# Reading a nanobody interface, swap by swap

The target is a dinitrogenase iron-molybdenum cofactor biosynthesis domain-containing protein from Bacteroidota, possibly just one domain of it.

Target sequence: MKKRVAIPVTNEQLSEFFGECNHYEIFGIDGKIVDRERMSLPAGTTTSELPGWLEEMGITDVITFRVNPKIIHLFASKKVNLFVGVPVNSPEVLIEEYLQGKLESDEKIIREITYSTKKIDV

Starting nanobody: DVQLVESGGGLVQPGGSLRLSCAASGDISKFLFMGWYRQAPGKQRELVATIYSSGDLDYADSVKGRFTISRDNAKNTVYLQMNSLRPEDTAVYYCNAWSLIATSGRSNYWGQGTLVTVSS

Here is the predicted structure of the unmutated complex.
């Protein structure tokens, strides 16, 4: 099945916080990269609305660093696969790691998210 | 790779009780959360209850006070105790888990579901 992978970007790199990015880089995948586009966040959209919006835009996968556990839960109820705790890097590096099945979570970030099950104010 | 198997569904009268079980093939202490969703025919899957690795609990408003989620880490099993059942609770109940480690590019897991029918 074809994939559309969204990477939230700030200053040319994966955004440190899911809901705070300049834009999304969207990669179309059909065994390899077949498309790349930039997509701006909708004006006035809250972080809790983003999982639904990304699903509506046909996004199948999202790569993130830090994200609130309640937001992770919202993705779980959508047809969107979410990578969490992926170390910050450029979209180009991350999408190649995605294609090779080499994306890995940073254990320190995963522990941070685990210890903070409360809402993150980002 | 994680497998989740639900059990405990069945036919019950309104006001009755059921206890659902979700057995995991792996160590459930490695999940950020586990929980239960339900889906009635022709409707979207909706969240019912969640238990987080911290021990915190969360419930849908429609089930608060009637359903209780719990876990037994030694048995790698999560439970949903459903009391005061109503016809509106009729659905396929799915176990869901989110792994803390996404080494295969997948961290969200679903069981195949167990049917609960509340018949007036």
């Amino acid at each position: 099945m074809k994939k559309r992978v969204a990477i939230p970007v700030t200053n040319e790199q994966l955004s440190e916080f899911f809901g705070e990015c300049n834009h999304y880089e969207i990669f179309g995948i059909d065994g390899k990269i077949v498309d790349r586009e930039r997509m701006s966040l909708p004006a006035g959209t809250t972080t809790s609305e983003l999982p639904g919006w990304l699903e509506e835009m046909g996004i199948t996968d999202v790569i993130t660093f830090r994200v609130n556990p309640k937001i992770i839960h919202l993705f779980a109820s959508k047809k969107v696969n979410l990578f969490v705790g992926v170390p910050v890097n450029s979209p180009e590096v991350l999408i190649e790691e995605y294609l090779q099945g080499k994306l890995e979570s940073d254990e320190k970030i995963i522990r941070e998210i685990t210890y903070s099950t409360k809402k993150i104010d980002v | 790779d994680v497998q989740l198997v639900e059990s405990g569904g069945g036919l019950v009268q309104p006001g009755g009780s059921l206890r659902l079980s979700c057995a995991a093939s792996g160590d459930i202490s490695k999940f950020l959360f586990m929980g239960w969703y339900r889906q009635a025919p022709g409707k979207q899957r909706e969240l019912v209850a969640t238990i987080y690795s911290s021990g915190d609990l969360d419930y849908a408003d429609s089930v608060k006070g009637r359903f209780t989620i719990s876990r037994d880490n030694a048995k790698n099993t999560v439970y949903l105790q459903m009391n005061s059942l109503r016809p509106e609770d009729t659905a396929v109940y799915y176990c869901n888990a989110w792994s803390l480690i996404a080494t295969s590019g997948r961290s969200n897991y679903w069981g195949q579901g167990t049917l609960v029918t509340v018949s007036s």

The starting design is a 120-residue VHH with no reliably modelled position on the target. All structures and binding effects here are computed, and none has been measured. Residues are numbered sequentially along each chain, not by an antibody scheme. Each round swaps binder residues in the current lead, the best design so far, and is judged against it.

## The three binding loops

Round 1. A102M and G105S enlarge two small CDR3 residues, neither with a known partner. What does the added bulk do?

Result: The pair is predicted to be neutral, and the start remains the current lead. The binder's placement is still uncertain, so no contacts can be assigned.

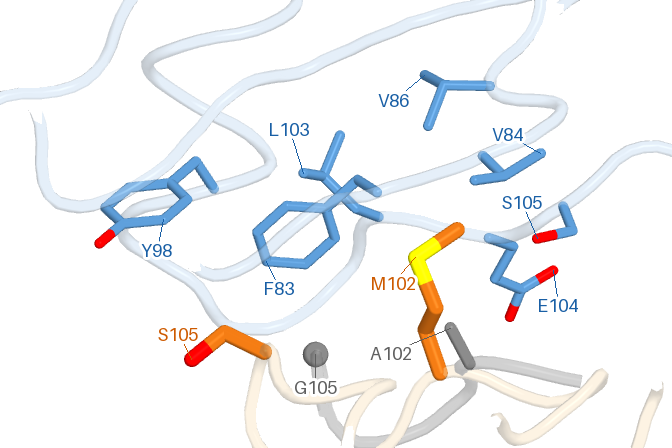
A102M and G105S near target Phe83, Val86 and Leu103, with old side chains gray, new ones orange and target residues blue. Dashes in these pictures mark polar contacts in a single prediction; the text counts only contacts that most of the models share.

Round 2. T50R replaces a short CDR2 threonine, its contacts unknown, with a long cation. How does the design fare?

Result: The swap is computed to be unfavorable and is dropped. Arginine may be too large here, but there is no dependable pose to show it.

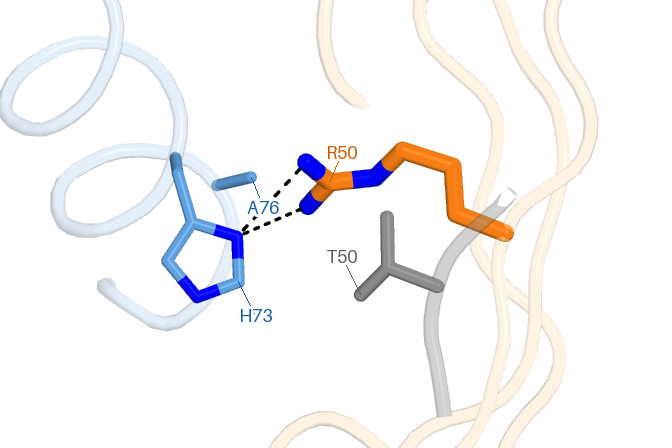
T50R with target His73 and Ala76.

Round 3. S53P puts proline's backbone-restricting ring in place of a CDR2 serine with no established contacts. Does it matter?

Result: Proline is predicted to be neutral and is not kept. The binder still finds no definite site.

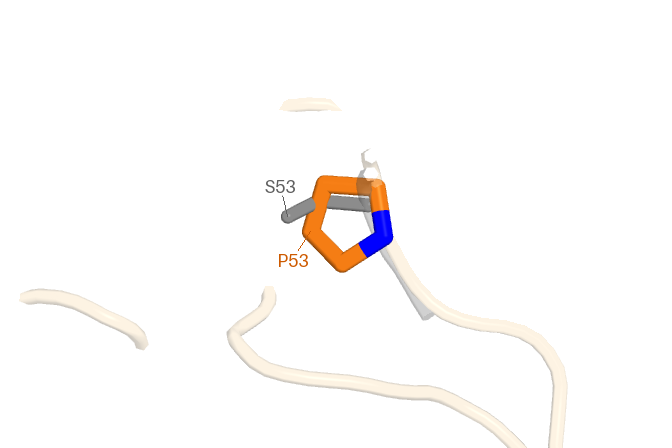
S53P, with the old binder laid onto the new pose and no target residue close enough to draw.

Round 4. F33D trades a CDR1 aromatic ring, its partners undetermined, for a small acid. What follows?

Result: A deleterious effect is predicted, so Phe33 stays. Losing hydrophobic surface is a possible cause, though neither design is placed well enough to tell.

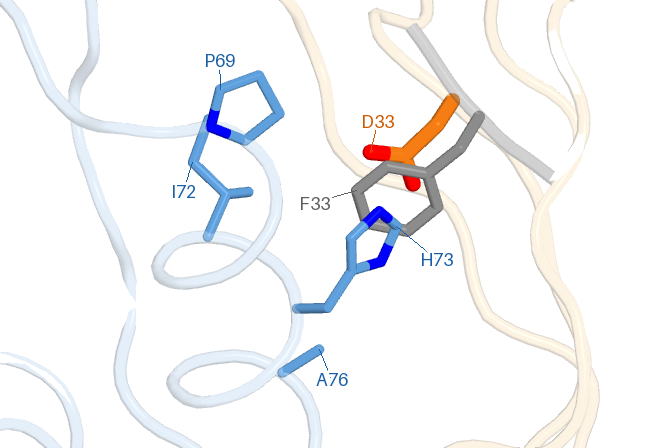
F33D with target Pro69, Ile72, His73 and Ala76.

Round 5. F33V shrinks the same ring to a branched aliphatic group, while D56L makes a CDR2 acid hydrophobic. Neither old residue has defined contacts. How does the combination compare?

Result: It is computed to be unfavorable and is set aside. The pose remains unresolved, and the cost cannot be pinned on either swap.

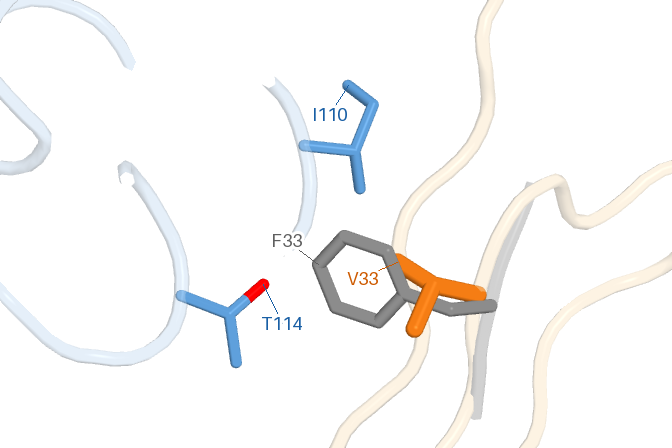
F33V with target Ile110 and Thr114, the old binder laid onto the new pose.

## CDR3 and the neighboring loops

Round 6. S53V in CDR2 replaces a polar side chain with a nonpolar one, and I101R in CDR3 adds a positive charge. The old residues have no assigned partners. What is the effect?

Result: Together they are predicted to be beneficial, giving a new current lead with a well-defined pose. Arg101 forms a salt bridge with target Glu107, while Val53 only grazes target Thr114. The charge pair may help orient the binder, but neither swap is tested alone.

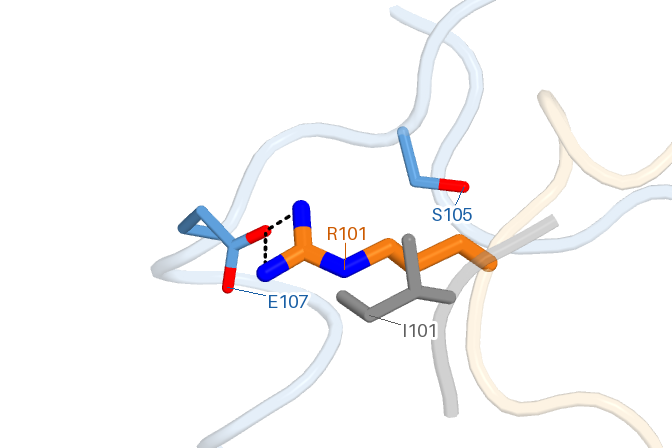
I101R with target Ser105 and Glu107.

Round 7. G105V and N108F add hydrophobic bulk to CDR3. The backbone of Gly105 hydrogen-bonds to target Asn81, and Asn108 rests against target Ala76, bonding to its backbone. What comes of swapping both?

Result: The pair is computed to be unfavorable and is dropped, with the pose uncertain again. Phenylalanine cannot supply the side-chain hydrogen bond, and valine may restrict a backbone shape that glycine allows.

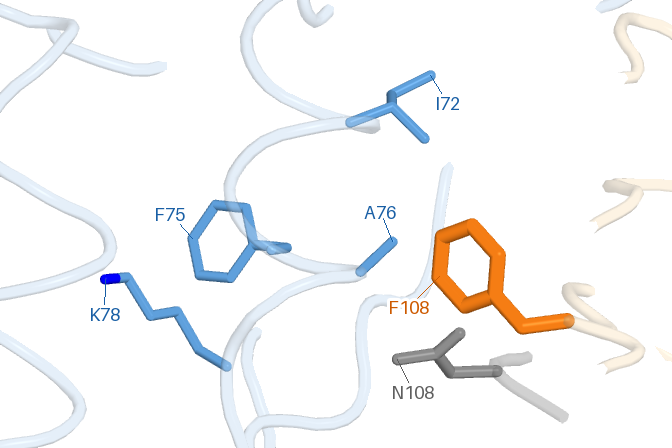
N108F with target Ile72, Phe75, Ala76 and Lys78.

Round 8. F33S comes with S107L in CDR3. Phe33 lies against target Ile72 and His73. Ser107 hydrogen-bonds to target Asn81 through both backbone and side chain, and also to the backbone of target Leu82. How does this exchange of polar and nonpolar groups fare?

Result: The prediction is strongly deleterious, and the current lead stands. The variant has no reliable placement. It gives up both a ring on a target helix and a hydroxyl at a target strand, and either loss could be responsible.

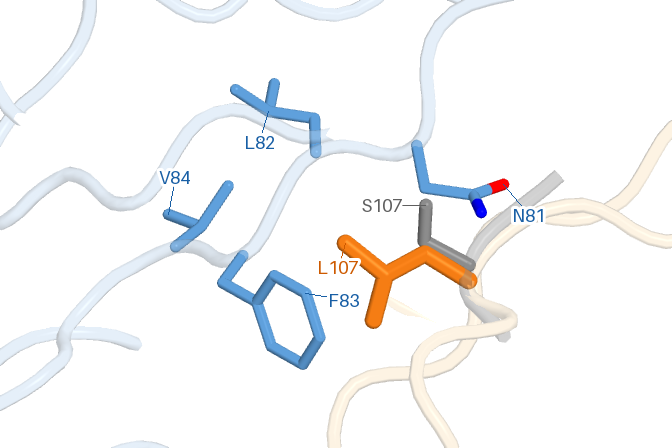
S107L with target Asn81, Leu82, Phe83 and Val84.

## Around target His73

Round 9. T50Q offers a longer polar side chain where Thr50 presses against target His73. What does the extra reach do?

Result: Glutamine is computed to be unfavorable and is not kept. The binder no longer settles in a clear position. Taken with arginine in round 2, this suggests little room for long side chains here.

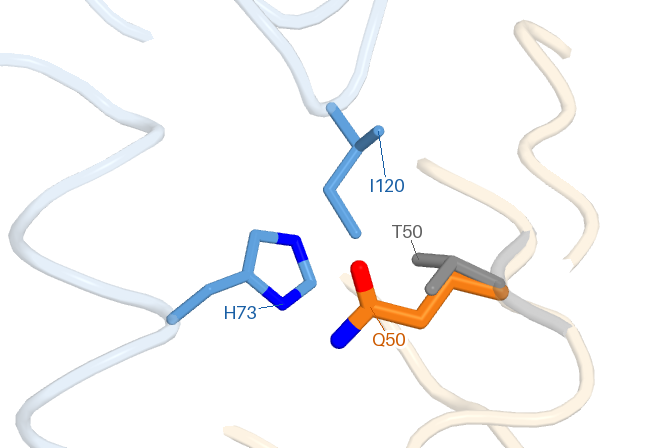
T50Q with target His73 and Ile120, the variant laid onto the earlier design's pose.

Round 10. F33Y adds a hydroxyl to one ring, and Y52F removes one from another in CDR2. Phe33 contacts target Ile72 and His73, while Tyr52 touches target His73 and Thr117 and hydrogen-bonds to the histidine. What happens?

Result: These small changes are predicted to be strongly deleterious, leaving no trustworthy pose, and both are discarded. Tyr33 may crowd its site, and Phe52 cannot make the hydrogen bond. Their shares of the cost are unknown.

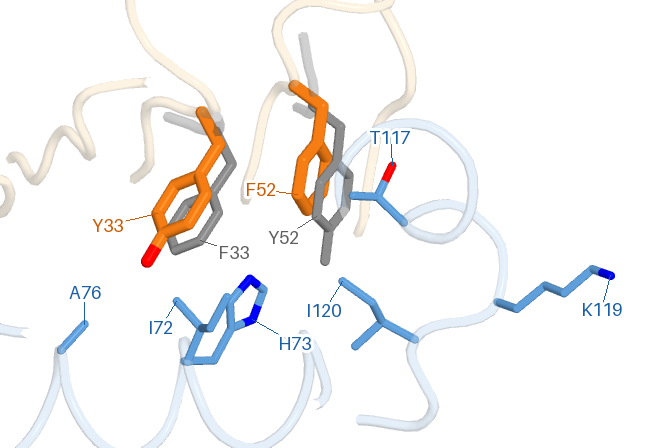
Y52F and F33Y with target Ile72, His73, Ala76 and Thr117.

## The target's strand and helix surfaces

Round 11. D56S shortens and neutralizes an aspartate lying against target Lys118. A102W greatly enlarges an alanine that touches target Phe83 and bonds through its backbone to target Ser105. How does the pair compare?

Result: It is computed to be favorable and joins the current lead. Ser56 hydrogen-bonds to the backbone of target Thr114, and Trp102 spreads over target Phe83, Val86, Leu103 and Glu104. The binder shifts, bringing Leu32 onto target Ile110 and Tyr52 onto target Pro69 and Thr114. Some contacts go, including the Arg101 salt bridge. Broader packing may outweigh those losses, though neither swap can be credited alone.

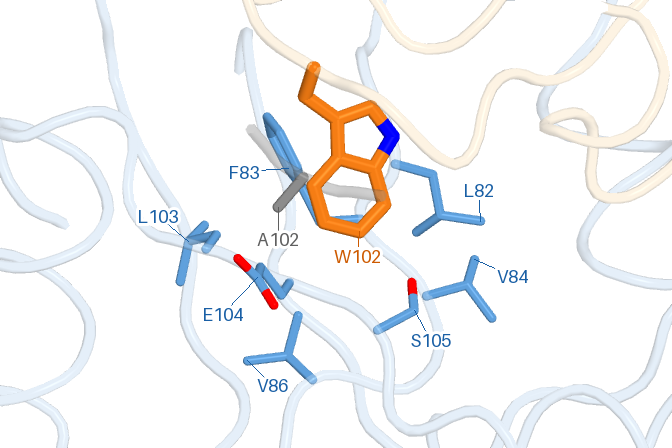
A102W with target Phe83, Val86, Leu103 and Glu104, the old binder laid onto the new pose.

Round 12. Y52F is now paired with R106N in CDR3. Tyr52 packs against target Pro69, Thr114 and Thr117 and hydrogen-bonds to target His73, whereas Arg106 just brushes target Asn81. What is the net effect?

Result: The combination is predicted to be deleterious and is dropped. Phe52 keeps the packing but loses the hydrogen bond, Asn106 gains one to target Asn81, and Leu32 leaves target Ile72. The new bond apparently fails to offset the losses. Both designs carrying Y52F fare poorly, which hints that the hydroxyl matters in these poses.

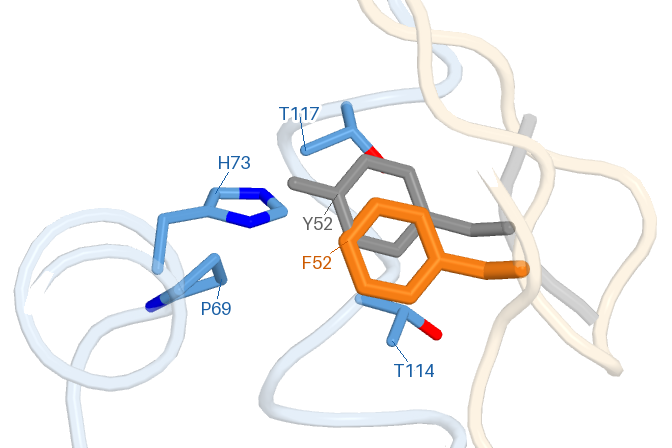
Y52F with target Pro69, His73, Thr114 and Thr117.

Round 13. L32R puts a charge in CDR1, where Leu32 sits against target Ile72 and Ile110. V53A trims a valine in faint contact with target Ile110 and Thr114. How does the design respond?

Result: The response is computed to be highly unfavorable, with no dependable pose, so the current lead is unchanged. A charge between two isoleucines seems the likelier problem, although the swaps are not separated.

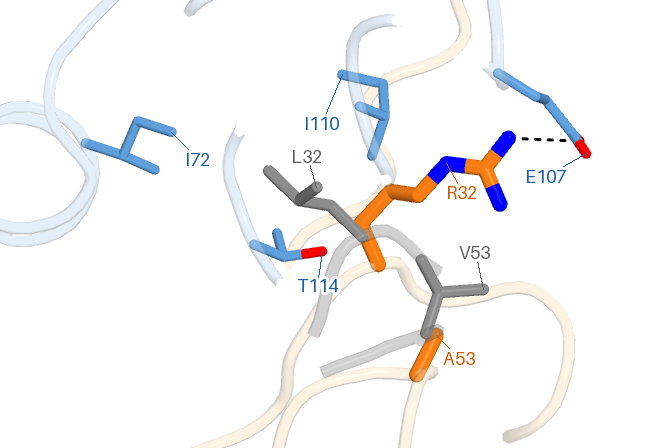
L32R and V53A with target Ile72, Glu107, Ile110 and Thr114.

Round 14. W102R replaces the tryptophan covering target Phe83, Val86, Leu103 and Glu104 with a flexible, charged side chain. What does this trade bring?

Result: Arginine is predicted to be strongly beneficial and is carried forward. It still packs against target Phe83 and adds hydrogen bonds to target Asn81 and the backbone of target Leu82. The binder shifts again: Leu32 moves from target Ile110 to Ile113 and Thr117, Phe33 gains target Ala76, and framework Tyr37 loses its bonds to target His73. Arginine probably suits the strand because it combines a nonpolar stem with a hydrogen-bonding tip, which alanine, methionine and tryptophan cannot match.

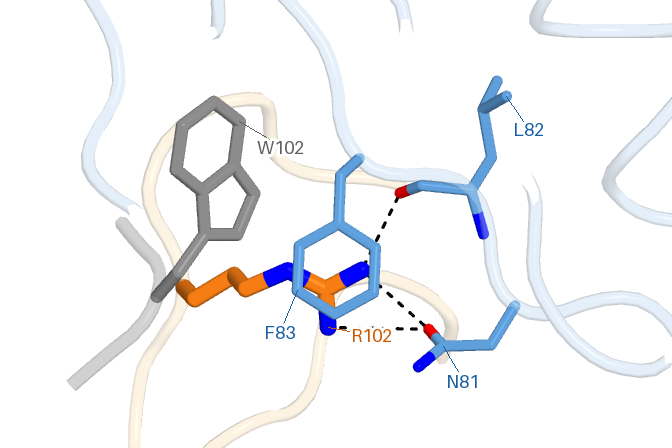
W102R with target Asn81, Leu82 and Phe83, the old binder laid onto the new pose.

## The helix bearing target His73 and Ala76

Round 15. T50S removes a methyl group from Thr50, which both touches and hydrogen-bonds to target His73. N108V replaces the amide that lies on target Ala76 and bonds to its backbone. What do these compact substitutes do?

Result: They are computed to be highly unfavorable and are not kept. The pose becomes uncertain. Serine could still hydrogen-bond but offers less packing, while valine's side chain cannot hydrogen-bond at all. Either may contribute.

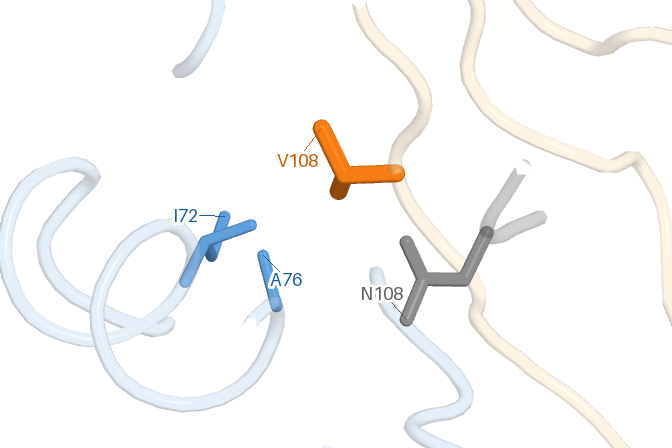
N108V with target Ile72 and Ala76.

Round 16. N108Q alone keeps the amide and adds one methylene to the residue bonded to the backbone of target Ala76. How much does length matter?

Result: A large deleterious effect is predicted, so Asn108 stays. Gln108 loses the bond and only skims target Phe75, Ala76, Lys78 and Val80. As the binder shifts, Phe33 leaves target Ala76, and Leu32 exchanges target Ile113 and Thr117 for Ile110 and Thr114. The site seems to need a hydrogen-bonding group at asparagine's reach, consistent with the phenylalanine and valine variants.

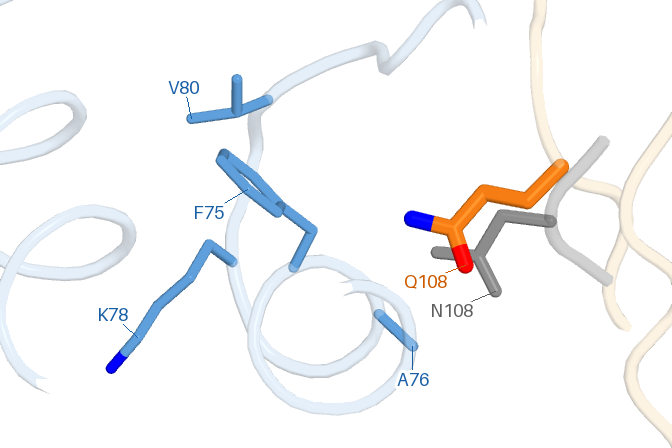
N108Q with target Phe75, Ala76, Lys78 and Val80.

Round 17. F33I and Y52V turn two rings into branched aliphatic groups. Phe33 covers target Ile72, His73 and Ala76, and Tyr52 meets target Pro69, Thr117 and Ile120. How do the replacements fare?

Result: The pair is computed to be highly unfavorable and is dropped, with no clear placement remaining. Smaller hydrophobic groups probably cannot cover the same helical surfaces, though the two effects are not separated.

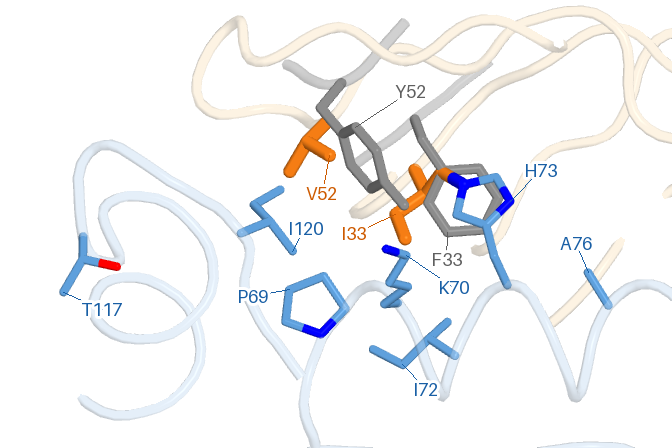
F33I and Y52V with target Pro69, Ile72, His73, Ala76, Thr117 and Ile120.

## What this target wants from a binder

The best design comes from round 14 and differs from the start by S53V, D56S, I101R and A102R. It has a confidently modelled interface and is predicted to bind far better than the start.

Final nanobody: DVQLVESGGGLVQPGGSLRLSCAASGDISKFLFMGWYRQAPGKQRELVATIYVSGSLDYADSVKGRFTISRDNAKNTVYLQMNSLRPEDTAVYYCNAWSLRRTSGRSNYWGQGTLVTVSS

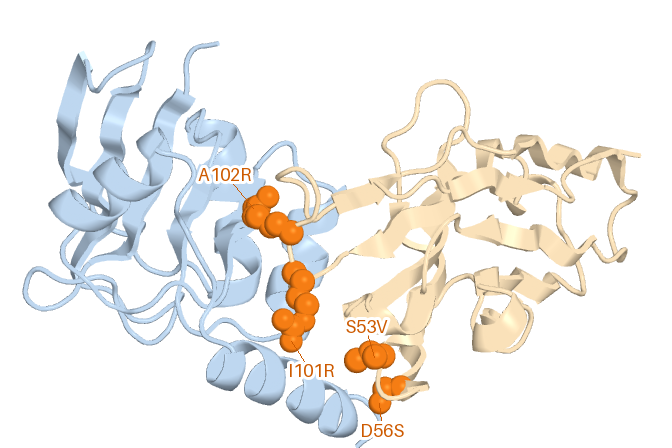
The whole final complex, with the target pale blue, the binder pale orange and side chains that differ from the start as orange spheres.

The predictions favor a hydrophobic center. Binder Leu32 packs against target Ile72, Ile113 and Thr117, and Phe33 against target Ile72, His73 and Ala76. Tyr52 covers target Pro69, Thr117 and Ile120, here without its earlier bond to His73. Binder Trp98 and Leu100, never swapped, extend this surface to target Val84, while framework Tyr37 and Leu47 rest on target Ser77 and His73, respectively.

Around that center, the predictions favor polar groups of the right length. Arg102, which reaches target Asn81, Leu82 and Phe83, has the clearest support from a single swap. Arg101 again pairs with target Glu107. Compact Thr50 and Asn108 hydrogen-bond to target His73 and the backbone of Ala76, respectively, and binder Ser54 and Ser56 both bond to target Thr117.

The predictions argue against long side chains at binder position 50, an acid at 33, and even one extra methylene at 108. On the weaker evidence of paired swaps, they also discourage a charge at 32, leucine at 107, and the other replacements tried for Phe33 and Tyr52.